# Fitting a nanobody to peptidyl-prolyl cis-trans isomerase C

This site on peptidyl-prolyl cis-trans isomerase C poses a problem of mixed chemistry. Proline, cysteine, methionine and phenylalanine offer nonpolar surface, but charged side chains and exposed backbone lie close by. A binder has to cover the former without leaving the latter short of partners. Every structure and binding outcome here is computed rather than measured.

Target sequence: MARATARHILVASEDKCNELKSAIEGGADFAQLAKDNSTCPSGRSGGDLGSFGPGQMVKEFDTVVFSAPVGVVQGPVKTQFGYHLLEVTSRQD

Starting nanobody: QWQLVESGGGLVQAGGSLRLSCTASGFTLSYYVTAWYRQTAGNEREWVAFIDSDGGTGYAKSVKGRFTISRDNAKNTVYLQMNSLKPEDTAVYYCATALDTDFAKAEAHWGQGTPVTVSS

Folding the sequences together gives this model.
């Protein structure tokens, strides 16, 4: 059974999401940006979503989590709550 | 049947206060994250505040210091106390609950909204 760990940042606007993505790609610390900007409770823990299997995230995330390269920020991913950045931190196939 | 019902909206003068309620039936709110959002016509929903399962809270910059989110577990209800209201706070207010501890982990249940109008 596949398992992954990931982290995310949720913000209200696509512009803010793209700004943070560019900062991360330029070397800014993902966890600190999550603490400073995320509107989800997980932001206080650097965006950490813990361990999960397929189907345990919202569907917009599920394909990305189990196919994206580990350590490479993905997004913006639009959900009904806003715009997310998502990074797989480990994956076991 | 699982439902969220918002109430408490209405017309209020600038500088006034309102308390919004979001009452759940069919599930227990305190196990999950609940948030308030607001929306004006032609715009995307704007996050306002959350309360998590441990009672932790967070607020949008535009409302911090004026709005307080809270939960009454015995009534299965989340409140938004809105003080020092401004015309810019005029919107339809929605509550949402994800049936998990974070919005990334589960589809949300949304209420139908309660309109708030703040006149000058």
């Amino acid at each position: 059974m596949a398992r992954a760990t990931a982290r995310h940042i949720l913000v209200a606007s696509e512009d803010k999401c793209n700004e943070l993505k560019s900062a991360i790609e330029g070397g800014a610390d993902f966890a600190q940006l999550a603490k400073d900007n995320s509107t989800c409770p997980s932001g206080r823990s650097g965006g950490d979503l813990g361990s999960f299997g397929p189907g345990q995230m919202v569907k917009e995330f599920d394909t990305v989590v189990f196919s994206a390269p580990v350590g490479v920020v993905q997004g913006p991913v639009k959900t009904q709550f806003g715009y997310h950045l998502l990074e797989v931190t480990s994956r076991q196939d | 049947q699982w439902q969220l019902v918002e109430s408490g909206g209405g017309l209020v003068q600038a500088g006034g206060s309102l308390r919004l309620s979001c009452t759940a039936s069919g599930f227990t709110l305190s196990y999950y994250v609940t948030a308030w959002y607001r929306q004006t016509a032609g715009n995307e929903r704007e996050w306002v505040a959350f309360i998590d399962s441990d009672g932790g809270t967070g607020y949008a910059k535009s409302v911090k210091g004026r709005f307080t989110i809270s939960r009454d577990n015995a009534k299965n209800t989340v409140y938004l106390q809105m003080n020092s209201l401004k015309p810019e706070d005029t919107a339809v207010y929605y509550c949402a609950t994800a049936l998990d501890t974070d919005f990334a982990k589960a589809e949300a249940h949304w209420g139908q909204g309660t309109p708030v109008t703040v006149s000058s």

Numbering runs sequentially along each chain, without an antibody scheme. Target residues are always labelled as such; all others are the binder's. Each round edits the best design so far, called the reference.

## The CDR3 loop and the CDR2 face

Round 1 combines Gly56Ser in CDR2 with Asp102Ser in CDR3. Gly56 grazes target Arg44, while Asp102 touches target Cys40 and hydrogen-bonds to target His8 and Ser42. Given these edits, the model expects essentially unaltered binding, so the reference stays. The variant has no reliable pose to explain this tolerance.

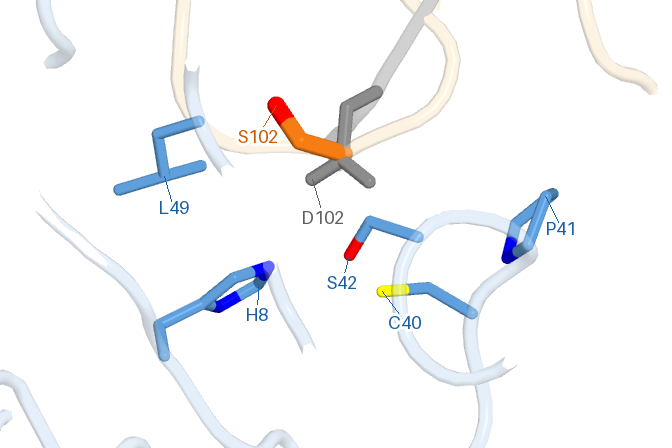
Asp102Ser near target His8, Cys40 and Ser42, with the old side chain gray, the new one orange and target residues blue. Each close-up shows one of several predicted models, with close polar atoms joined by dashes; the description keeps to bonds found in a majority of the models.

Round 2 pairs Gly56Asp, beside target Arg44, with Phe103Ile in CDR3, where the ring rests against target Cys40 and Phe81. The binder carrying both is predicted to underperform the reference and is set aside. Its pose is uncertain. Isoleucine's branching near the backbone may fit poorly, but the new charge could equally be responsible.

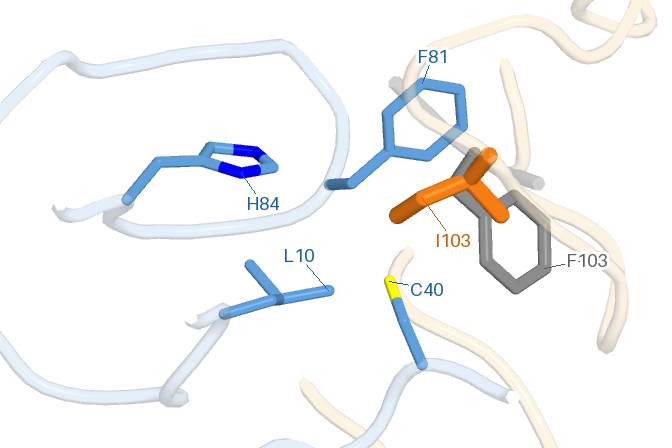
Phe103Ile with target Leu10, Cys40, Phe81 and His84.

Round 3 makes Lys105Gln in CDR3, where lysine lies against target Leu49 and Met57. The change leaves predicted affinity about the same and is not kept. No dependable pose emerges, though the result suggests that this charge is dispensable.

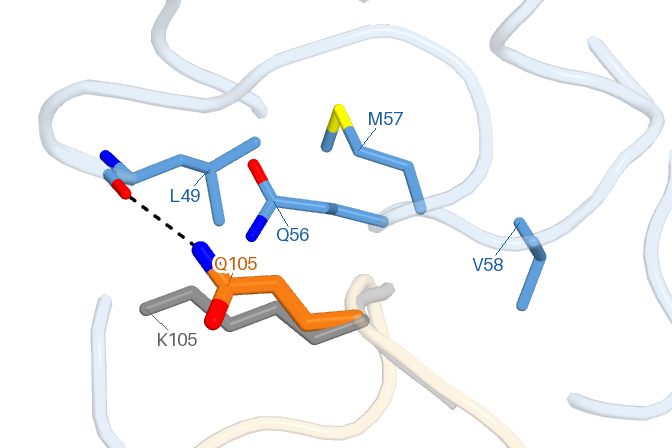
Lys105Gln with target Leu49 and Met57.

Round 4 tries Gly56Thr alone, at the glancing contact with target Arg44. Computed binding is on par with the reference, which stands. The variant cannot be placed with confidence, but a small polar side chain appears to add little.

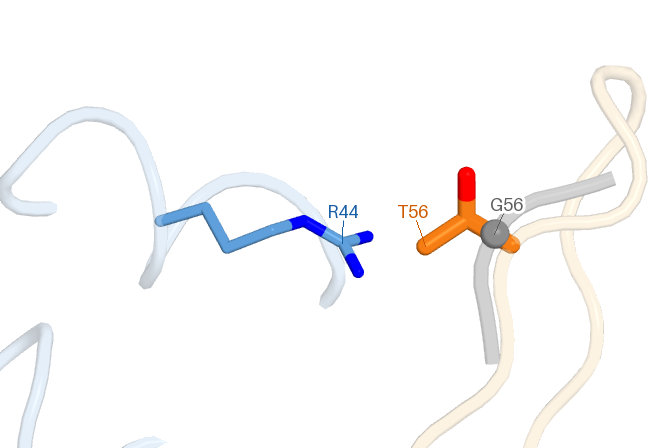
Gly56Thr with target Arg44.

Round 5 joins Phe50Gln in CDR2 to Ala108Val in CDR3. Phe50 covers target Thr39, Cys40 and Pro41, and Ala108 meets target Phe81. With these edits, the model expects diminished binding, and both are dropped. Without a trustworthy pose, lost nonpolar cover at 50 and crowding at 108 are both plausible causes.

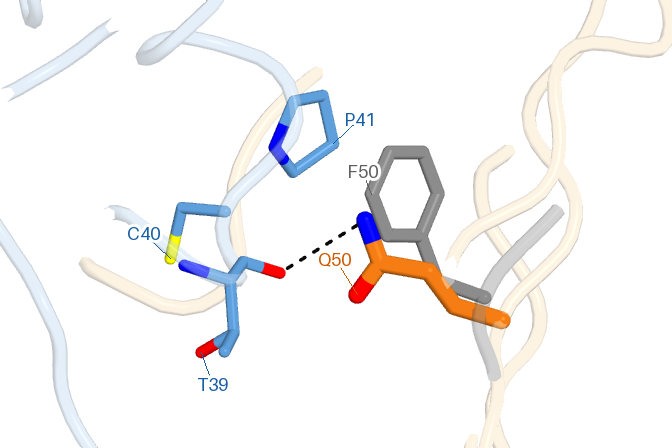
Phe50Gln with target Thr39, Cys40 and Pro41.

Round 6 makes Ala96Leu at the base of CDR3, where alanine scarcely reaches target Phe81. This binder roughly matches the reference in predicted binding, so the starting design remains. Leucine now presses against target Phe81, but framework Trp110 loses its contact with that ring, so one contact may simply replace another.

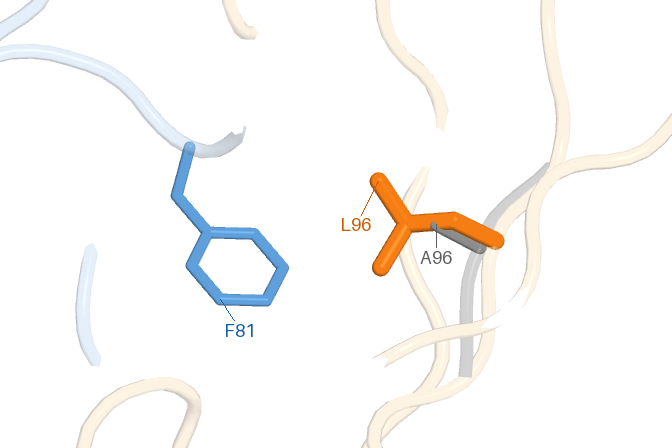
Ala96Leu with target Phe81.

## The rim of the site

Round 7 combines Tyr32Arg in CDR1 with Gly56Tyr. Tyr32 has no persistent target partner, and Gly56 only brushes target Arg44. Together the changes increase predicted affinity, and both enter the reference. Tyr56 lies against target Pro41 and Arg44, Arg32 finds no stable partner, and Ala104 loses touch with target His8. An aromatic face suits both a proline ring and an arginine side chain, making Tyr56 the likelier contributor, although neither edit is isolated.

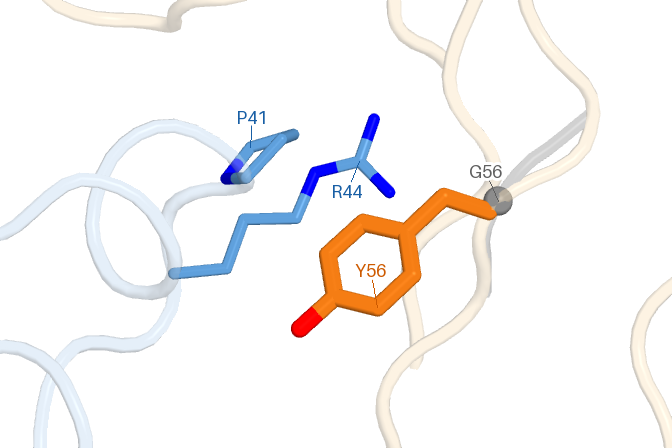
Gly56Tyr with target Pro41 and Arg44.

Round 8 pairs Tyr56Phe with Ala106Leu in CDR3. Tyr56 covers target Pro41 and Arg44, while Ala106 forms a backbone-to-backbone hydrogen bond with target Gln56. Modelled binding is worse than that of the reference, and neither edit is kept. Phe56 retains target Arg44 but loses target Pro41. Leu106 touches target Gln56 and Met57 without the backbone bond. Either loss might outweigh the added nonpolar contact.

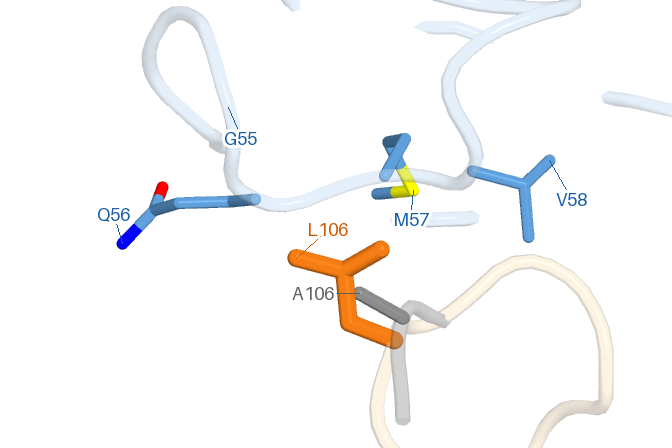
Ala106Leu with target Gln56 and Met57.

Round 9 makes Gly58Lys at a CDR2 position with no lasting target contact. Given this edit, the model expects improved binding, and Lys58 is carried forward. It hydrogen-bonds to the backbone of target Lys35 and Ser38. Elsewhere, Ala106 settles against target Gln56 and Met57, while Tyr56 loses target Pro41. Carbonyls near the end of a helix often lack internal partners, which probably suits a long, positively charged donor.

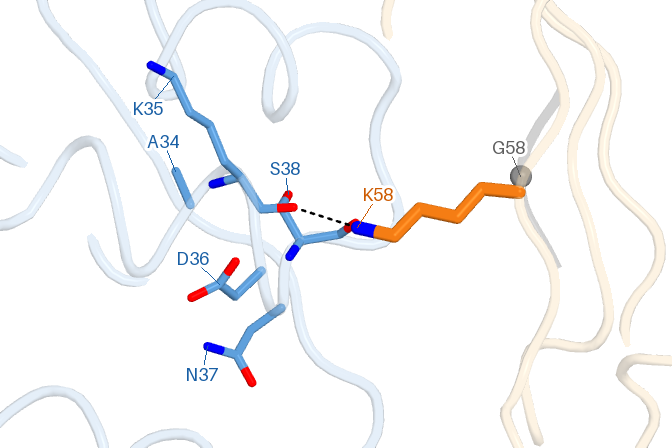
Gly58Lys with the target stretch from Ala34 to Ser38.

## The surfaces at target Met57, Cys40 and Pro41

Round 10 tries Lys105Arg, where lysine now leans on target Met57. The variant is predicted to bind about as well as the reference, which keeps lysine. Arginine makes the same contact. Together with the glutamine result, this suggests that the end group matters little.

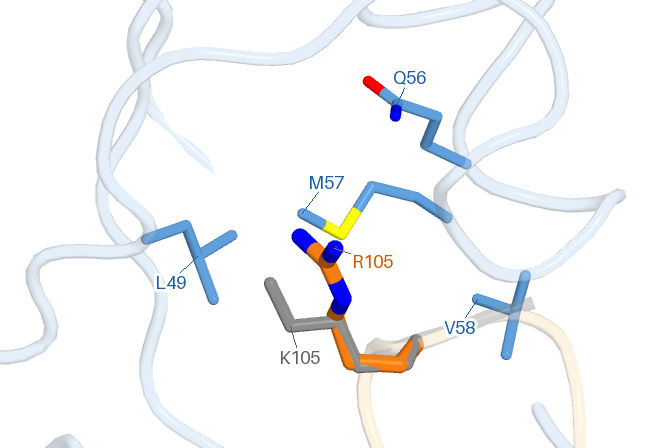
Lys105Arg with target Leu49 and Met57.

Round 11 makes Phe103Leu at the contact with target Cys40 and Phe81. The change hardly alters predicted affinity and is not adopted. Leucine preserves those contacts, while Ala104 loses target Leu49. A suitably shaped aliphatic group can apparently stand in for the ring.

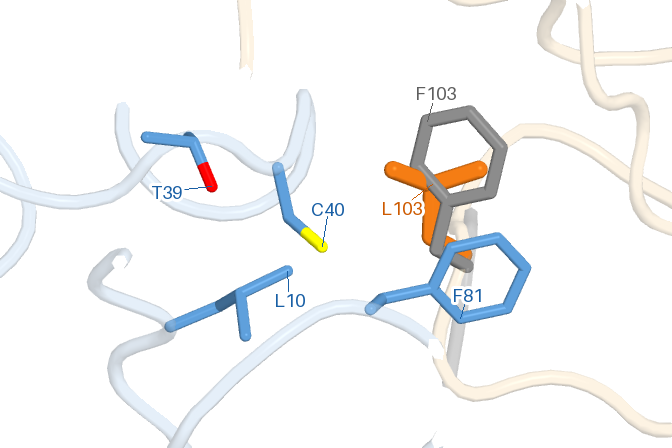
Phe103Leu with target Leu10, Cys40 and Phe81.

Round 12 introduces Thr101Asn in CDR3, where threonine just skims target Pro41. Computed binding is better than that of the reference, so Asn101 is kept. It sits against target Pro41, and Tyr56 regains that residue too. Asp102 loses its bond to the backbone of target Ser42, and Ala104 loses target Leu49. Fuller enclosure of the proline may more than repay these losses.

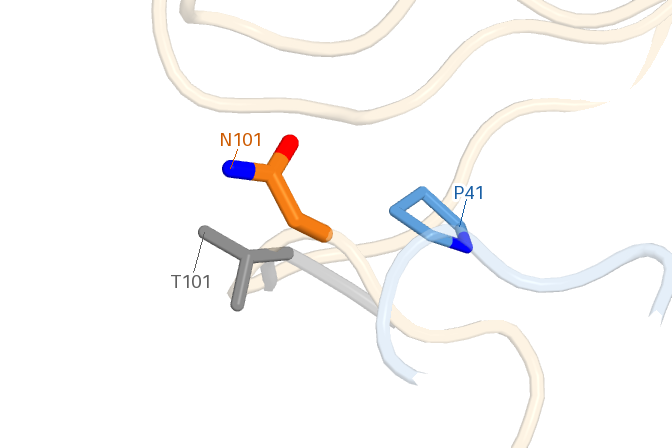
Thr101Asn with target Pro41.

Round 13 makes Phe50Leu, replacing the ring that spans target Thr39, Cys40 and Pro41. Here the model expects diminished binding, and Phe50 stays. Leucine reaches target Thr39 and Pro41 but misses target Cys40. Hydrophobicity alone seems insufficient: the ring's breadth probably matters, which also fits the round containing Phe50Gln.

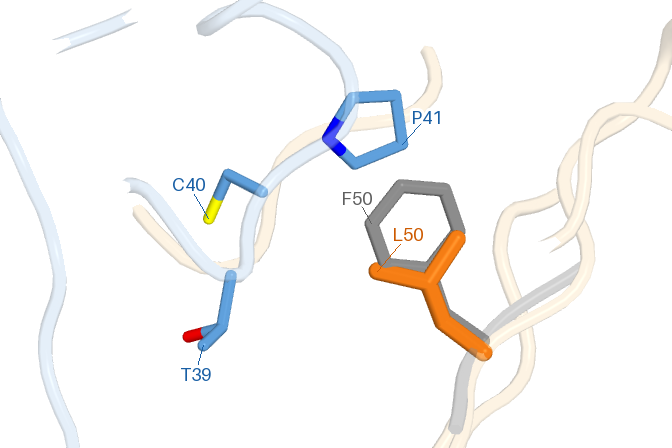
Phe50Leu with target Thr39, Cys40 and Pro41.

## Around target Phe81

Round 14 combines Ala98Val with Phe103Leu, both in CDR3. Ala98 has no consistent target contact, while Phe103 meets target Cys40 and Phe81. This binder is predicted to underperform the reference and is discarded. Val98 reaches target Phe81, and Leu103 adds target Leu10. However, Tyr56 loses target Pro41, and Asp102 loses its hydrogen bond to target Ser42. Since leucine alone is tolerated in round 11, extra bulk at 98 may be shifting the loop, though the background differs.

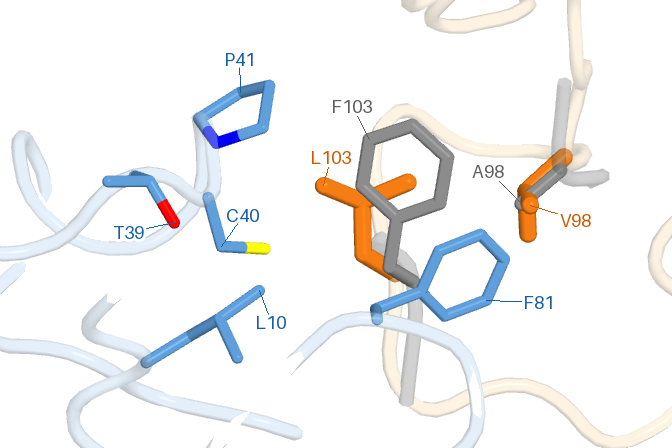
Phe103Leu and Ala98Val with target Leu10, Cys40, Pro41 and Phe81.

Round 15 pairs Tyr31Ser in CDR1 with Phe103Leu. Tyr31 has no regular target partner, and Phe103 again starts against target Cys40 and Phe81. The changes increase predicted affinity, and both join the reference. Leu103 keeps those contacts and adds target Leu10, while Ser31 stays unengaged. Asp102 loses its contact with target Cys40 and its hydrogen bonds to target His8 and Ser42. The contacts do not readily explain the gain, and neither edit can take sole credit.

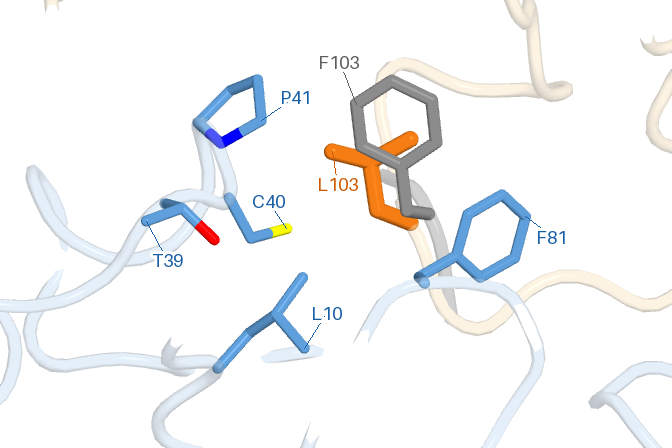
Phe103Leu with target Leu10, Thr39, Cys40, Pro41 and Phe81.

Round 16 makes Leu29Phe in CDR1 and Leu103Phe. Leu29 has no sustained target contact, whereas Leu103 touches target Leu10, Cys40 and Phe81. Modelled binding is worse than that of the reference, so both leucines stay. Phe103 keeps the same partners, and Phe29 gains none. Asp102 recovers target His8 and Cys40, and Lys58 bonds to the backbone of target Lys35, but Asn101 leaves target Pro41. Uncovering the proline may be the cost, through either edit.

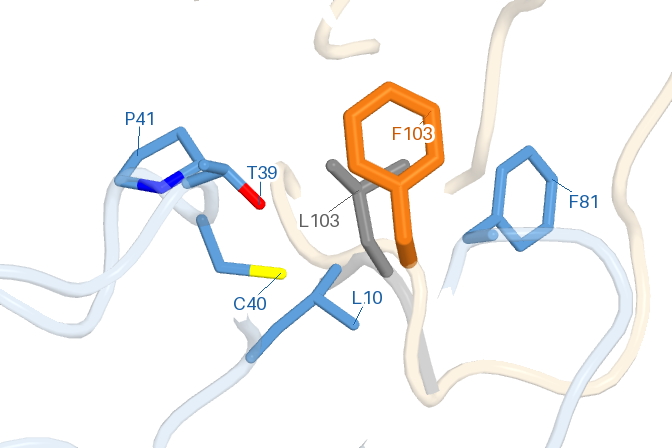
Leu103Phe with target Leu10, Cys40, Pro41 and Phe81.

Round 17 combines Tyr56Pro with Ala108Ser. Tyr56 lies over target Pro41 and Arg44, and Ala108 against target Phe81. Given these edits, the model expects greatly diminished binding, and the reference stands. Pro56 keeps target Arg44 but not target Pro41, although Leu103 now reaches that proline. Asp54 loses its salt bridge to target Arg44. Ser108 retains target Phe81 and hydrogen-bonds to target Gln80. Proline's constrained backbone may distort CDR2, but a penalty from serine cannot be excluded.

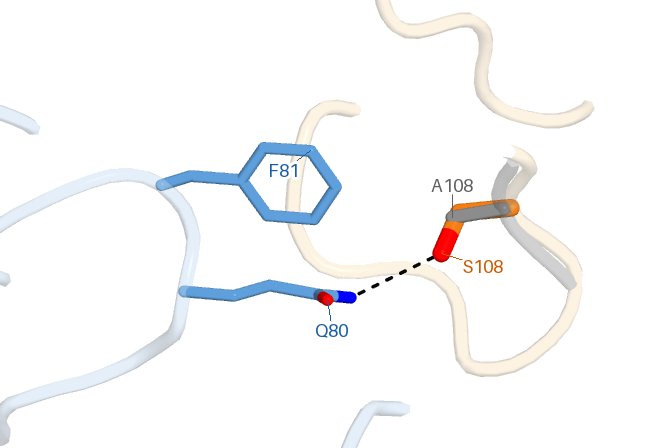
Ala108Ser with target Gln80 and Phe81.

## The whole interface

The best design is the one from round 15, carrying Tyr31Ser, Tyr32Arg, Gly56Tyr, Gly58Lys, Thr101Asn and Phe103Leu. Its predicted binding is far better than that of the start, and its interface is modelled with confidence.

Final sequence: QWQLVESGGGLVQAGGSLRLSCTASGFTLSSRVTAWYRQTAGNEREWVAFIDSDGYTKYAKSVKGRFTISRDNAKNTVYLQMNSLKPEDTAVYYCATALDNDLAKAEAHWGQGTPVTVSS

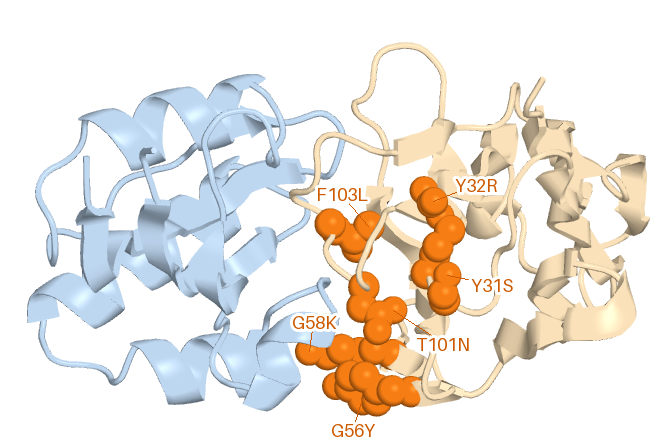
The final complex, with the target pale blue, the binder pale orange and side chains that differ from the start as orange spheres.

The predictions favor a binder that surrounds target Pro41, using a broad aromatic ring at 50, asparagine at 101 and probably tyrosine at 56, alongside Val33. At the polar rim, they favor a long donor at 58 to reach the backbone of target Ser38, while Asp52 and Asp54 pair with target Arg44.

In CDR3, the favored designs place leucine or phenylalanine at 103 against target Cys40 and Phe81. Ala104 and Ala106 bond through their backbones to target Val58 and Gln56, respectively. Framework Tyr37 and Trp110 join Ala108 around target Phe81, and Glu44 meets target Lys78 and Tyr83, although these framework positions are untested. Position 105 accepts several long polar side chains, the starting hydrogen bonds of Asp102 appear expendable, and the role of the CDR1 edits is unresolved.

The predictions argue most directly against shrinking Phe50. On the weaker evidence of paired edits, they also discourage proline, aspartate or phenylalanine at 56, isoleucine at 103, and larger side chains at 29, 98, 106 and 108.